Engineer: The target is sigma-70 region 2 from Eubacteriales: MEDILSVPQTYTEYELEEITPIINKWLLTLSKKEQALFILRYWQGESVKSIAKQWNTSSNKLSGKLFRLRNNLKQALEKEGIFL

The starting antibody Fv, numbered sequentially along each chain, is: VH: EVKLHQSGAELVNPGASVKISCKAPGYSFLLYEIEWVKQRPGHGLEWIGEIILLFNAINYNEKFKDKATFTADTSSNTAYMQLSSLTSDDSAVYYCAKDEFAYWGQGTTVTVSS VL: DIELTQSPSSMYASLGERVTITCKASQDVDNLLNWFQQKPGKSPKTLIYHADNLLDGVPSRFSGSGSGQDYSLIISSLEFEDMGIYYCLQTDDFPVTFGGGTKLELK

A model of the two together, with the target as the first chain:
């Protein structure tokens, strides 16, 4: 069964078991556009400029949204007791 | 204040490898880009790439993808960059930076002996 | 790759003088441009983030301006500790690229 994102392979087996469900659950709380933004930037390695062109929006706006999404994920991890 | 601490200077032989560490406190290391930069006199600054540990999100500058390898140890909040097949062109000061280059490490000098 | 061209490459200025250093990008970078200072033998110290945001602990005499392809770092009144090399960098497109630097020396 395929999740939207895989947990990075640099984590230990126990960390993968704890973190994967939380990240996948967190992704499902995002809008489809927010999910796409995160995946394009971090999974597919697209630049902010490239995504902004595709979406007819500004790079600065997308950069700000990425920053807020990462902070939101940090909070989701902390709520589940993960303090990395 | 966030402080990035890099490993010490390296004197290494041609053809060898070297592994540079960059240590940052807390969650900021895992959730933000850790950037790697090369600085040589006469060549300015060059971006090597970035990593976000939590996602294993790695972007290499195409120029360095066969030279540099990024890894990390989440238990110690340490990012690593390994440089392989060292030549004199790899002699430089290497920096890590975090949070879109807001904070920089002190630099690690690598000298490849002749 | 986005090229960043700094002007001037070096300059002399007097204490108290207003200093302007420019950075021109080969493409629009939509304010995703930072400024940092590097003193001899020291690590870089970032001054301005995203064109015009001053980092905490950076003196208020530093400011940034610009948009699109044209950006400036301004020192309203030069002080002795401001000598060093100033660089711009852009994070809009990969690879991240840097300006060639502007060496600022006391007249």
């Amino acid at each position: 069964m395929e999740d939207i994102l895989s947990v990075p392979q640099t984590y230990t087996e126990y960390e993968l078991e704890e973190i994967t469900p939380i990240i996948n659950k967190w992704l499902l709380t995002l809008s489809k556009k927010e999910q796409a933004l995160f995946i394009l930037r971090y999974w597919q390695g697209e630049s902010v400029k490239s995504i902004a062109k595709q979406w007819n929006t500004s790079s600065n706006k997308l950069s700000g949204k990425l920053f807020r999404l990462r902070n939101n994920l940090k909070q989701a991890l902390e709520k589940e007791g993960i303090f990395l | 204040e966030v402080k990035l601490h890099q490993s010490g200077a390296e004197l290494v032989n041609p053809g060898a490898s070297v592994k540079i560490s960059c240590k940052a406190p807390g969650y900021s290391f895992l959730l933000y880009e850790i950037e790697w930069v090369k600085q040589r006199p006469g060549h300015g600054l060059e971006w090597i790439g970035e990593i976000i540990l939590l996602f294993n999100a790695i972007n290499y500058n195409e120029k360095f993808k066969d030279k540099a390898t990024f890894t990390a140890d989440t238990s110690s909040n340490t990012a690593y960059m390994q440089l392989s097949s060292l030549t004199s062109d790899d002699s430089a000061v290497y920096y890590c930076a975090k949070d879109e280059f807001a904070y920089w490490g002190q630099g690690t000098t690598v000298t490849v002996s002749s | 790759d986005i090229e960043l061209t700094q002007s001037p490459s070096s300059m002399y200025a007097s204490l108290g003088e207003r200093v302007t250093i420019t950075c021109k990008a080969s493409q629009d970078v939509d304010n995703l441009l930072n400024w940092f200072q590097q003193k001899p033998g020291k690590s870089p110290k970032t001054l301005i983030y995203h064109a015009d945001n001053l980092l905490d602990g950076v003196p208020s005499r530093f400011s940034g301006s610009g948009s699109g392809q044209d950006y400036s770092l301004i020192i309203s009144s030069l002080e002795f500790e401001d000598m060093g090399i100033y660089y711009c960098l852009q994070t809009d497109d990969f690879p991240v690229t840097f300006g060639g630097g502007t060496k600022l020396e006391l007249k």

Analyst: Every structure and binding outcome here is a prediction from modelled complexes, not a measurement.

Engineer: The first mutant pairs VH L54→S with VL D92→L. What do the original residues touch, and how does it fare?

Analyst: VH L54 rests on target I19 and hydrogen-bonds through its backbone to Y11. VL D92 holds target K49 by a salt bridge and a backbone hydrogen bond, and also bonds to S59. The mutant ranks far lower, with no reliable placement on the target. Losing a hydrophobic contact, a charge pair or both could be responsible.

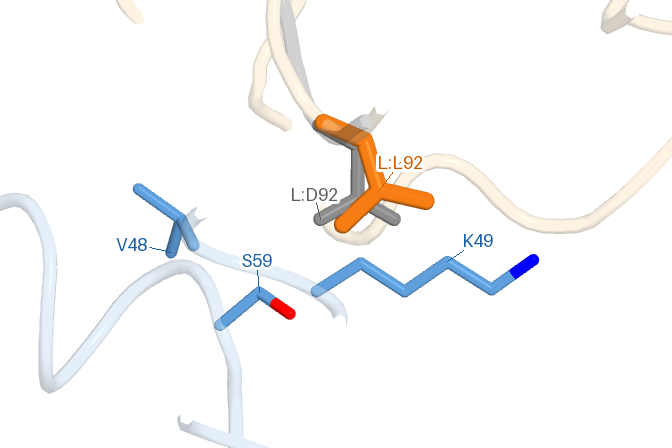
VL D92→L near target V48, K49 and S59, with the old side chain gray, the new one orange and target residues blue. Here and below, any dashes link polar atoms that lie close in one sampled model; some don't hold up in repeat predictions, and the text doesn't count them.

Engineer: What about VH Y27→F with VH L54→P?

Analyst: VH Y27 lies against F83 and L84 at the target's C-terminus, and VH L54 has the contacts just described. The pair is predicted to impair binding, and the complex is too uncertain to read. Proline may distort CDR-H2, though the missing tyrosine hydroxyl could also matter.

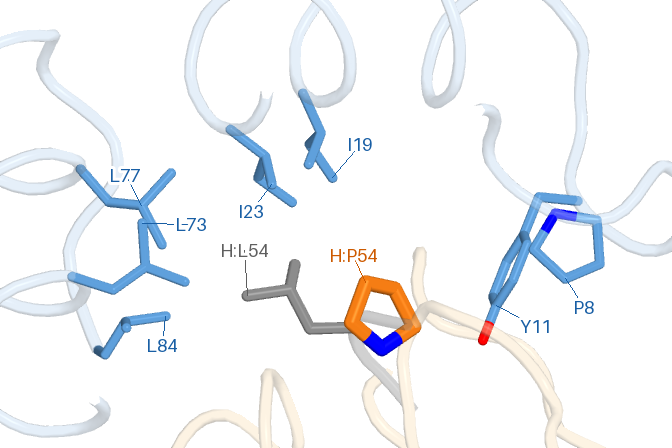
VH L54→P among target residues including Y11, I19 and I23.

Engineer: And VL F94→Y alone?

Analyst: VL F94, in CDR-L3, sits against target E46 and S47. With tyrosine, the modelled interaction gets much weaker. No dependable arrangement emerges, so I can only infer that the added hydroxyl is poorly accommodated.

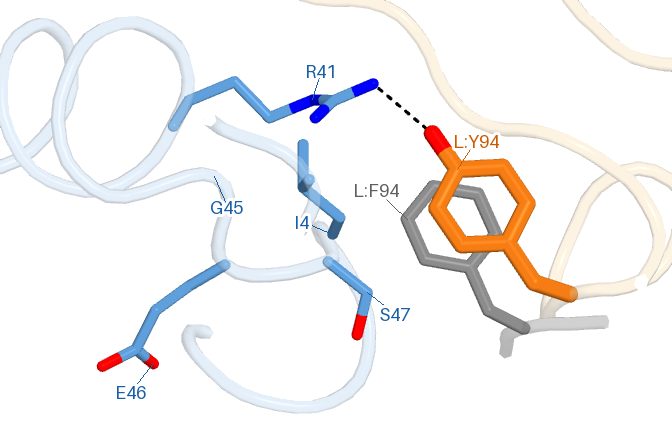
VL F94→Y beside target R41, G45, E46 and S47.

Engineer: Still on the starting design, what does VH A57→P do?

Analyst: The alanine, in CDR-H2, only grazes target Y42. Predicted binding is about unchanged, so alanine stays. Proline meets target W43 and G45, and the binder shifts. VH N59 gains a hydrogen bond to the target G45 backbone, while VH E33 loses its salt bridge to R70. These and other trades plausibly cancel.

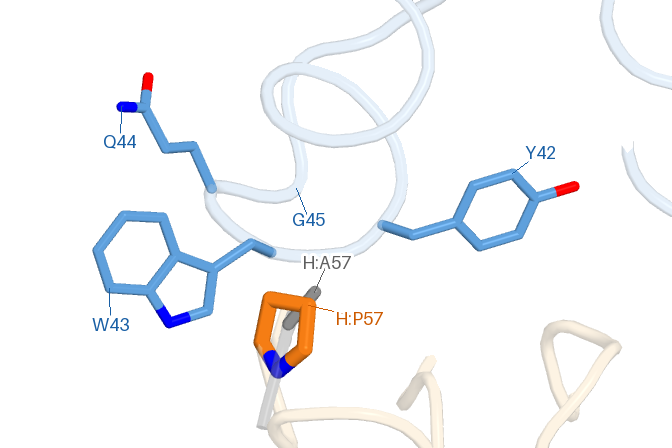
VH A57→P near target Y42, W43, Q44 and G45, with the old binder laid onto the new pose.

Engineer: How about VH E33→M?

Analyst: This CDR-H1 glutamate forms salt bridges with target R41 and R70. Replacing it is predicted to improve binding, and the mutant becomes the best design so far. Methionine settles against target Y42, while VH E50 still pairs with R41. Burying a charge costs favorable contact with water, so a flexible nonpolar side chain beside an aromatic ring may be the better bargain.

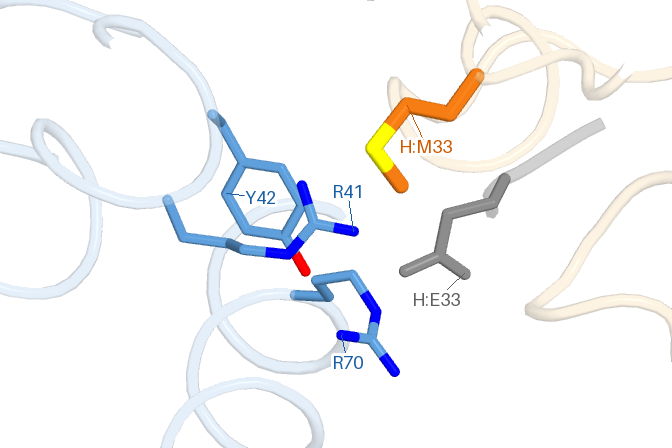
VH E33→M with target R41, Y42 and R70.

Engineer: With VH M33 carried forward, what comes of VH S28→E plus VL D93→T?

Analyst: VH S28 touches target L84, while VL D93 hydrogen-bonds to target S47 and leans on K49. This mutant ranks far lower and has no trustworthy bound structure. A charge may be unwelcome beside the target's hydrophobic tail, or threonine may fail to replace the aspartate's interactions.

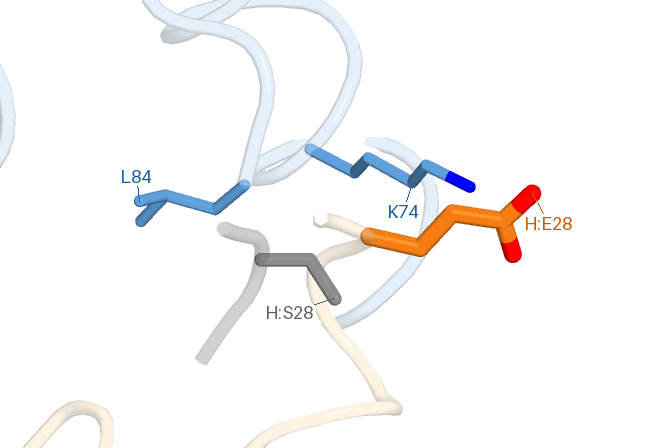
VH S28→E near target K74 and L84, with the mutant laid onto the earlier design's pose.

Engineer: What happens with VH S28→F and VH L30→I?

Analyst: The serine touches target L84, and the leucine has no consistent partner at this stage. The modelled interaction gets stronger, so both changes are kept. The binder shifts, and VH F28 nestles against target K74, L77, E78 and F83. The backbones of VH F28 and F29 hydrogen-bond to that of target L84, while VH I30 just brushes Y11, L16 and I23. The ring may fill space between the target's helix and tail, but neither change is tested alone.

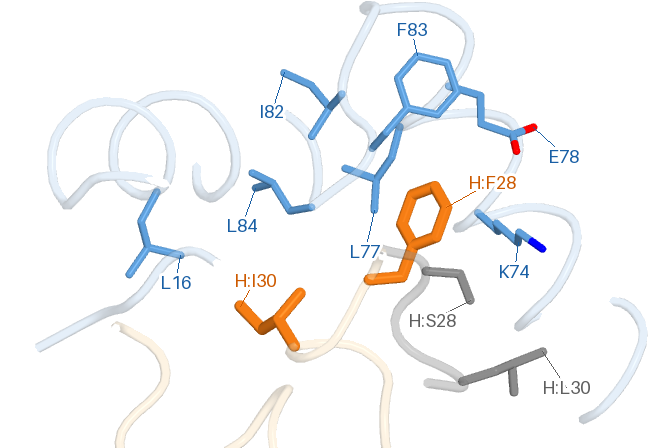
VH S28→F and L30→I with target residues including L16, K74, L77, E78, F83 and L84.

Engineer: From there, VH F29→G with VH L54→W?

Analyst: VH F29 makes that backbone bond to target L84, and VH L54 now sits among target I23, F38 and L73. The pair is expected to hurt. Glycine holds no lasting contact, while tryptophan touches target I23 and bonds through its backbone to Y11. The binder moves: VH I30 reaches target L77, but VH Y27 loses F83 and VH F28 loses K74 and L77. A looser loop or an oversized ring could be unseating CDR-H1.

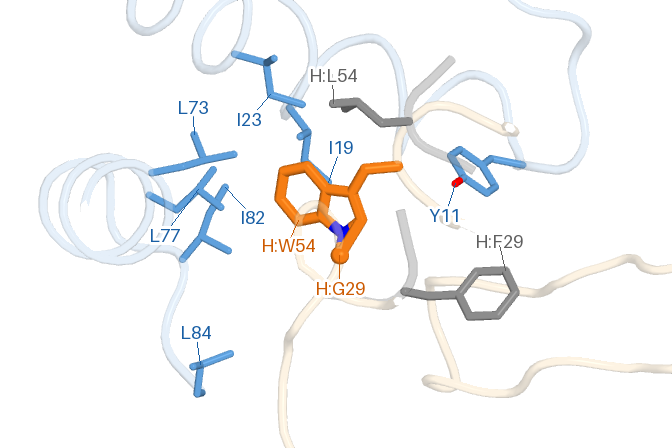
VH L54→W and F29→G with target residues including Y11, I23, L73, L77 and L84.

Engineer: And VH F29→W together with VL D93→E?

Analyst: VH F29 again starts out bonded to target L84, and VL D93 contacts target S47 and K49. These changes are predicted to impair binding severely, leaving no credible placement. Both lengthen or enlarge a side chain, so crowding is possible, but there are no contacts to confirm it.

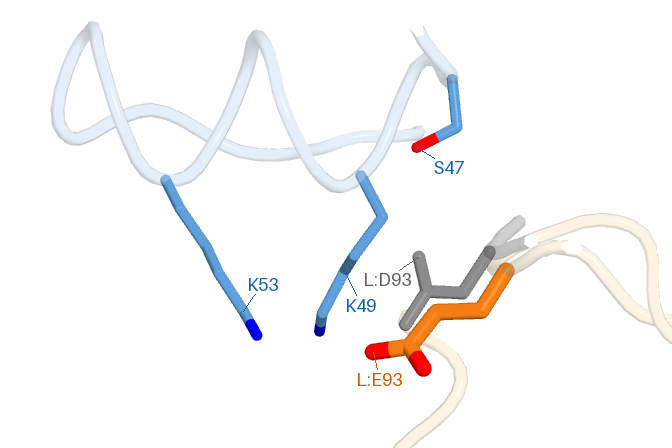
VL D93→E near target S47, K49 and K53.

Engineer: What about VH L53→I combined with VH A57→P?

Analyst: VH L53 has no regular target contact, and VH A57 now touches target W43. The mutant ranks higher and becomes the best design so far. Proline fits against target Y42, W43 and G45, while isoleucine skims Y11. VH I30 gains packing and a backbone bond with target L84, and VH L31 reaches R70, although contacts with target F38, V48 and K49 are lost elsewhere. Proline was neutral earlier, so the benefit may come from VH I53 or depend on the intervening changes.

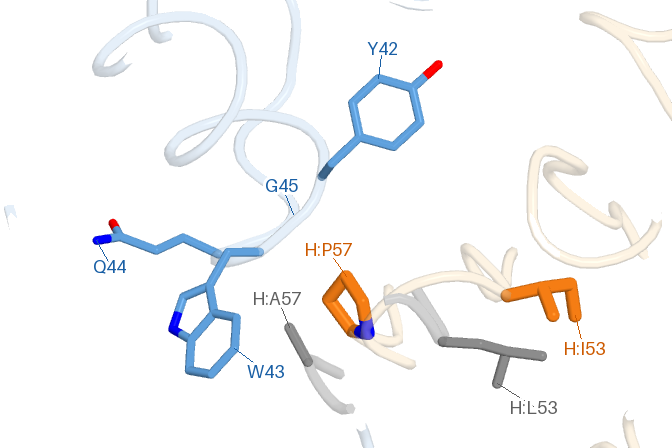
VH A57→P and L53→I with target Y42, W43, Q44 and G45.

Engineer: Keeping those, how does VL F94→L do?

Analyst: The phenylalanine rests on target S47. With leucine, the modelled interaction gets weaker. It still touches S47, and elsewhere VH F55 gains target L5 while VH T74 loses a hydrogen bond to the T10 backbone. The local contacts don't explain the drop, but together with the tyrosine result it suggests a preference for a plain aromatic ring.

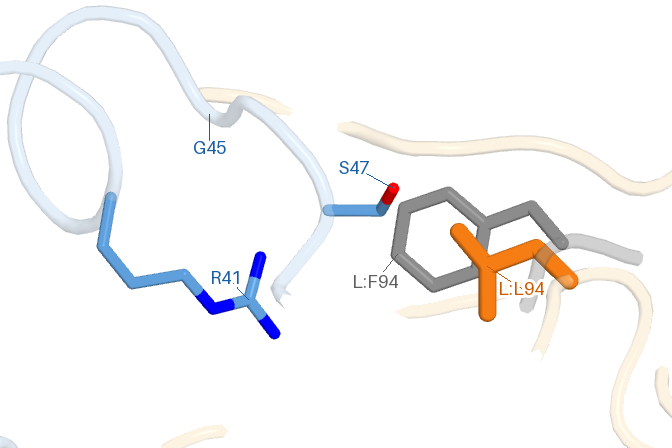
VL F94→L beside target R41, G45 and S47.

Engineer: And VH P57→I?

Analyst: The proline lies against target Y42, W43 and G45. Isoleucine is expected to hurt badly, and the binder's position becomes uncertain. Since alanine and proline are both tolerated, this spot probably needs a compact residue.

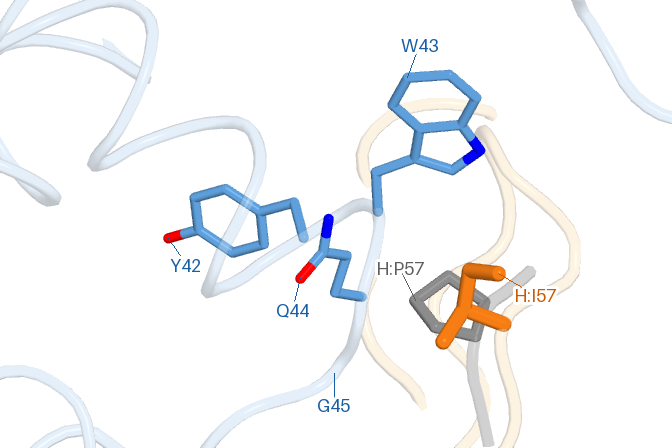
VH P57→I with target Y42, W43, Q44 and G45.

Engineer: What do VH Y27→G and VH L31→F do together?

Analyst: VH Y27 touches target F83, and VH L31 lies along the target helix at R70, L73, K74 and L77. The mutant ranks far lower. Glycine makes a backbone bond to target L84 but gives up F83, and phenylalanine keeps the helix contacts except R70. Lost aromatic packing, extra loop flexibility or a poorer fit on the helix could each contribute.

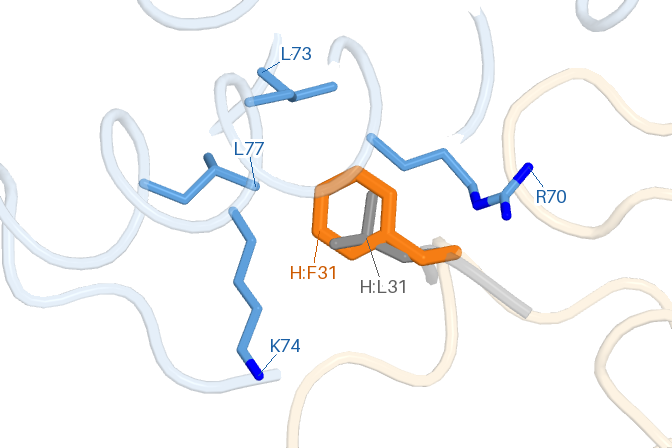
VH L31→F against target R70, L73, K74 and L77.

Engineer: How about VH F28→L with VH E50→N?

Analyst: VH F28 contacts target K74, L77, E78 and F83, and VH E50 forms the salt bridge to target R41. The modelled interaction gets much weaker. Leucine occupies a similar site, trading target E78 for I82, while asparagine finds no stable partner. Despite some gains elsewhere, VH I30 loses target L84 and VH L31 loses R70. Leaving target R41 without its countercharge is a plausible cause, though the missing ring may share the blame.

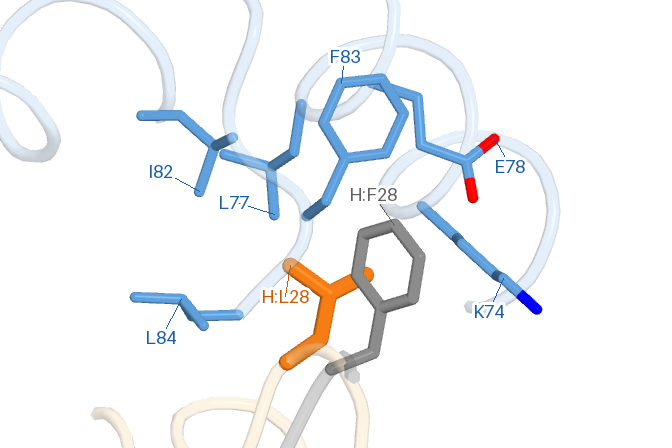
VH F28→L among target K74, L77, E78, I82, F83 and L84.

Engineer: And VH I58→K with VH E100→S?

Analyst: VH I58 makes no persistent target contact, and VH E100, in CDR-H3, lightly brushes target S63. The pair is predicted to improve binding and is kept. Neither new residue engages the target steadily. VL D30 gains a hydrogen bond to target S58, and VH N56 loses one to T10. The contacts don't explain this gain.

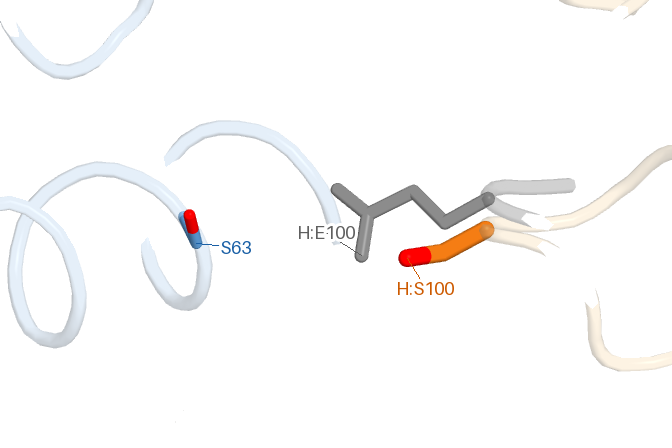
VH E100→S near target S63.

Engineer: Which design comes out best overall?

Analyst: That one, which ranks far higher than the start and has a confidently predicted interface. It carries VH S28→F, L30→I, E33→M, L53→I, A57→P, I58→K and E100→S, with VL unchanged: VH: EVKLHQSGAELVNPGASVKISCKAPGYFFILYMIEWVKQRPGHGLEWIGEIIILFNPKNYNEKFKDKATFTADTSSNTAYMQLSSLTSDDSAVYYCAKDSFAYWGQGTTVTVSS VL: DIELTQSPSSMYASLGERVTITCKASQDVDNLLNWFQQKPGKSPKTLIYHADNLLDGVPSRFSGSGSGQDYSLIISSLEFEDMGIYYCLQTDDFPVTFGGGTKLELK

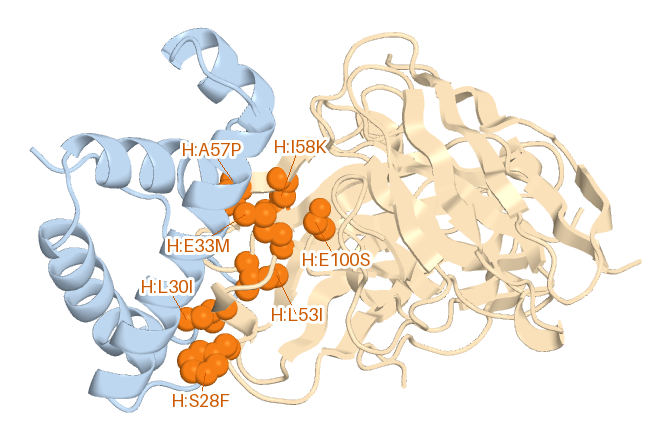
The whole final complex, with the target pale blue, the binder pale orange and side chains that differ from the start as orange spheres.

Engineer: So what does this target want from a binder?

Analyst: The predictions favor hydrophobic CDR-H1 and CDR-H2 loops flanked by charge pairs. In CDR-H1, that means aromatics at VH 27 and 28 against target F83, leucine at VH 31 along the R70 to L77 helix, and backbone hydrogen bonds from VH 28 to 30 to the target's tail. Around target Y42, they favor methionine at VH 33, nonpolar residues at VH 52, 54 and 55, and a compact one at VH 57.

Acidic side chains at VH 50, VH 99 and VL 92 pair with target R41, R70 and K49 respectively, though none is tested alone. Near target S47 and K49, the favored choices are aspartate at VL 93 and phenylalanine at VL 94.

The clearest things to avoid are tyrosine or leucine at VL 94 and isoleucine at VH 57. Replacing VH F29, VH L54 or VL D93 also ranks lower each time, but always alongside another change. Not every salt bridge needs preserving: at VH 33, the predictions favor nonpolar packing over the charge.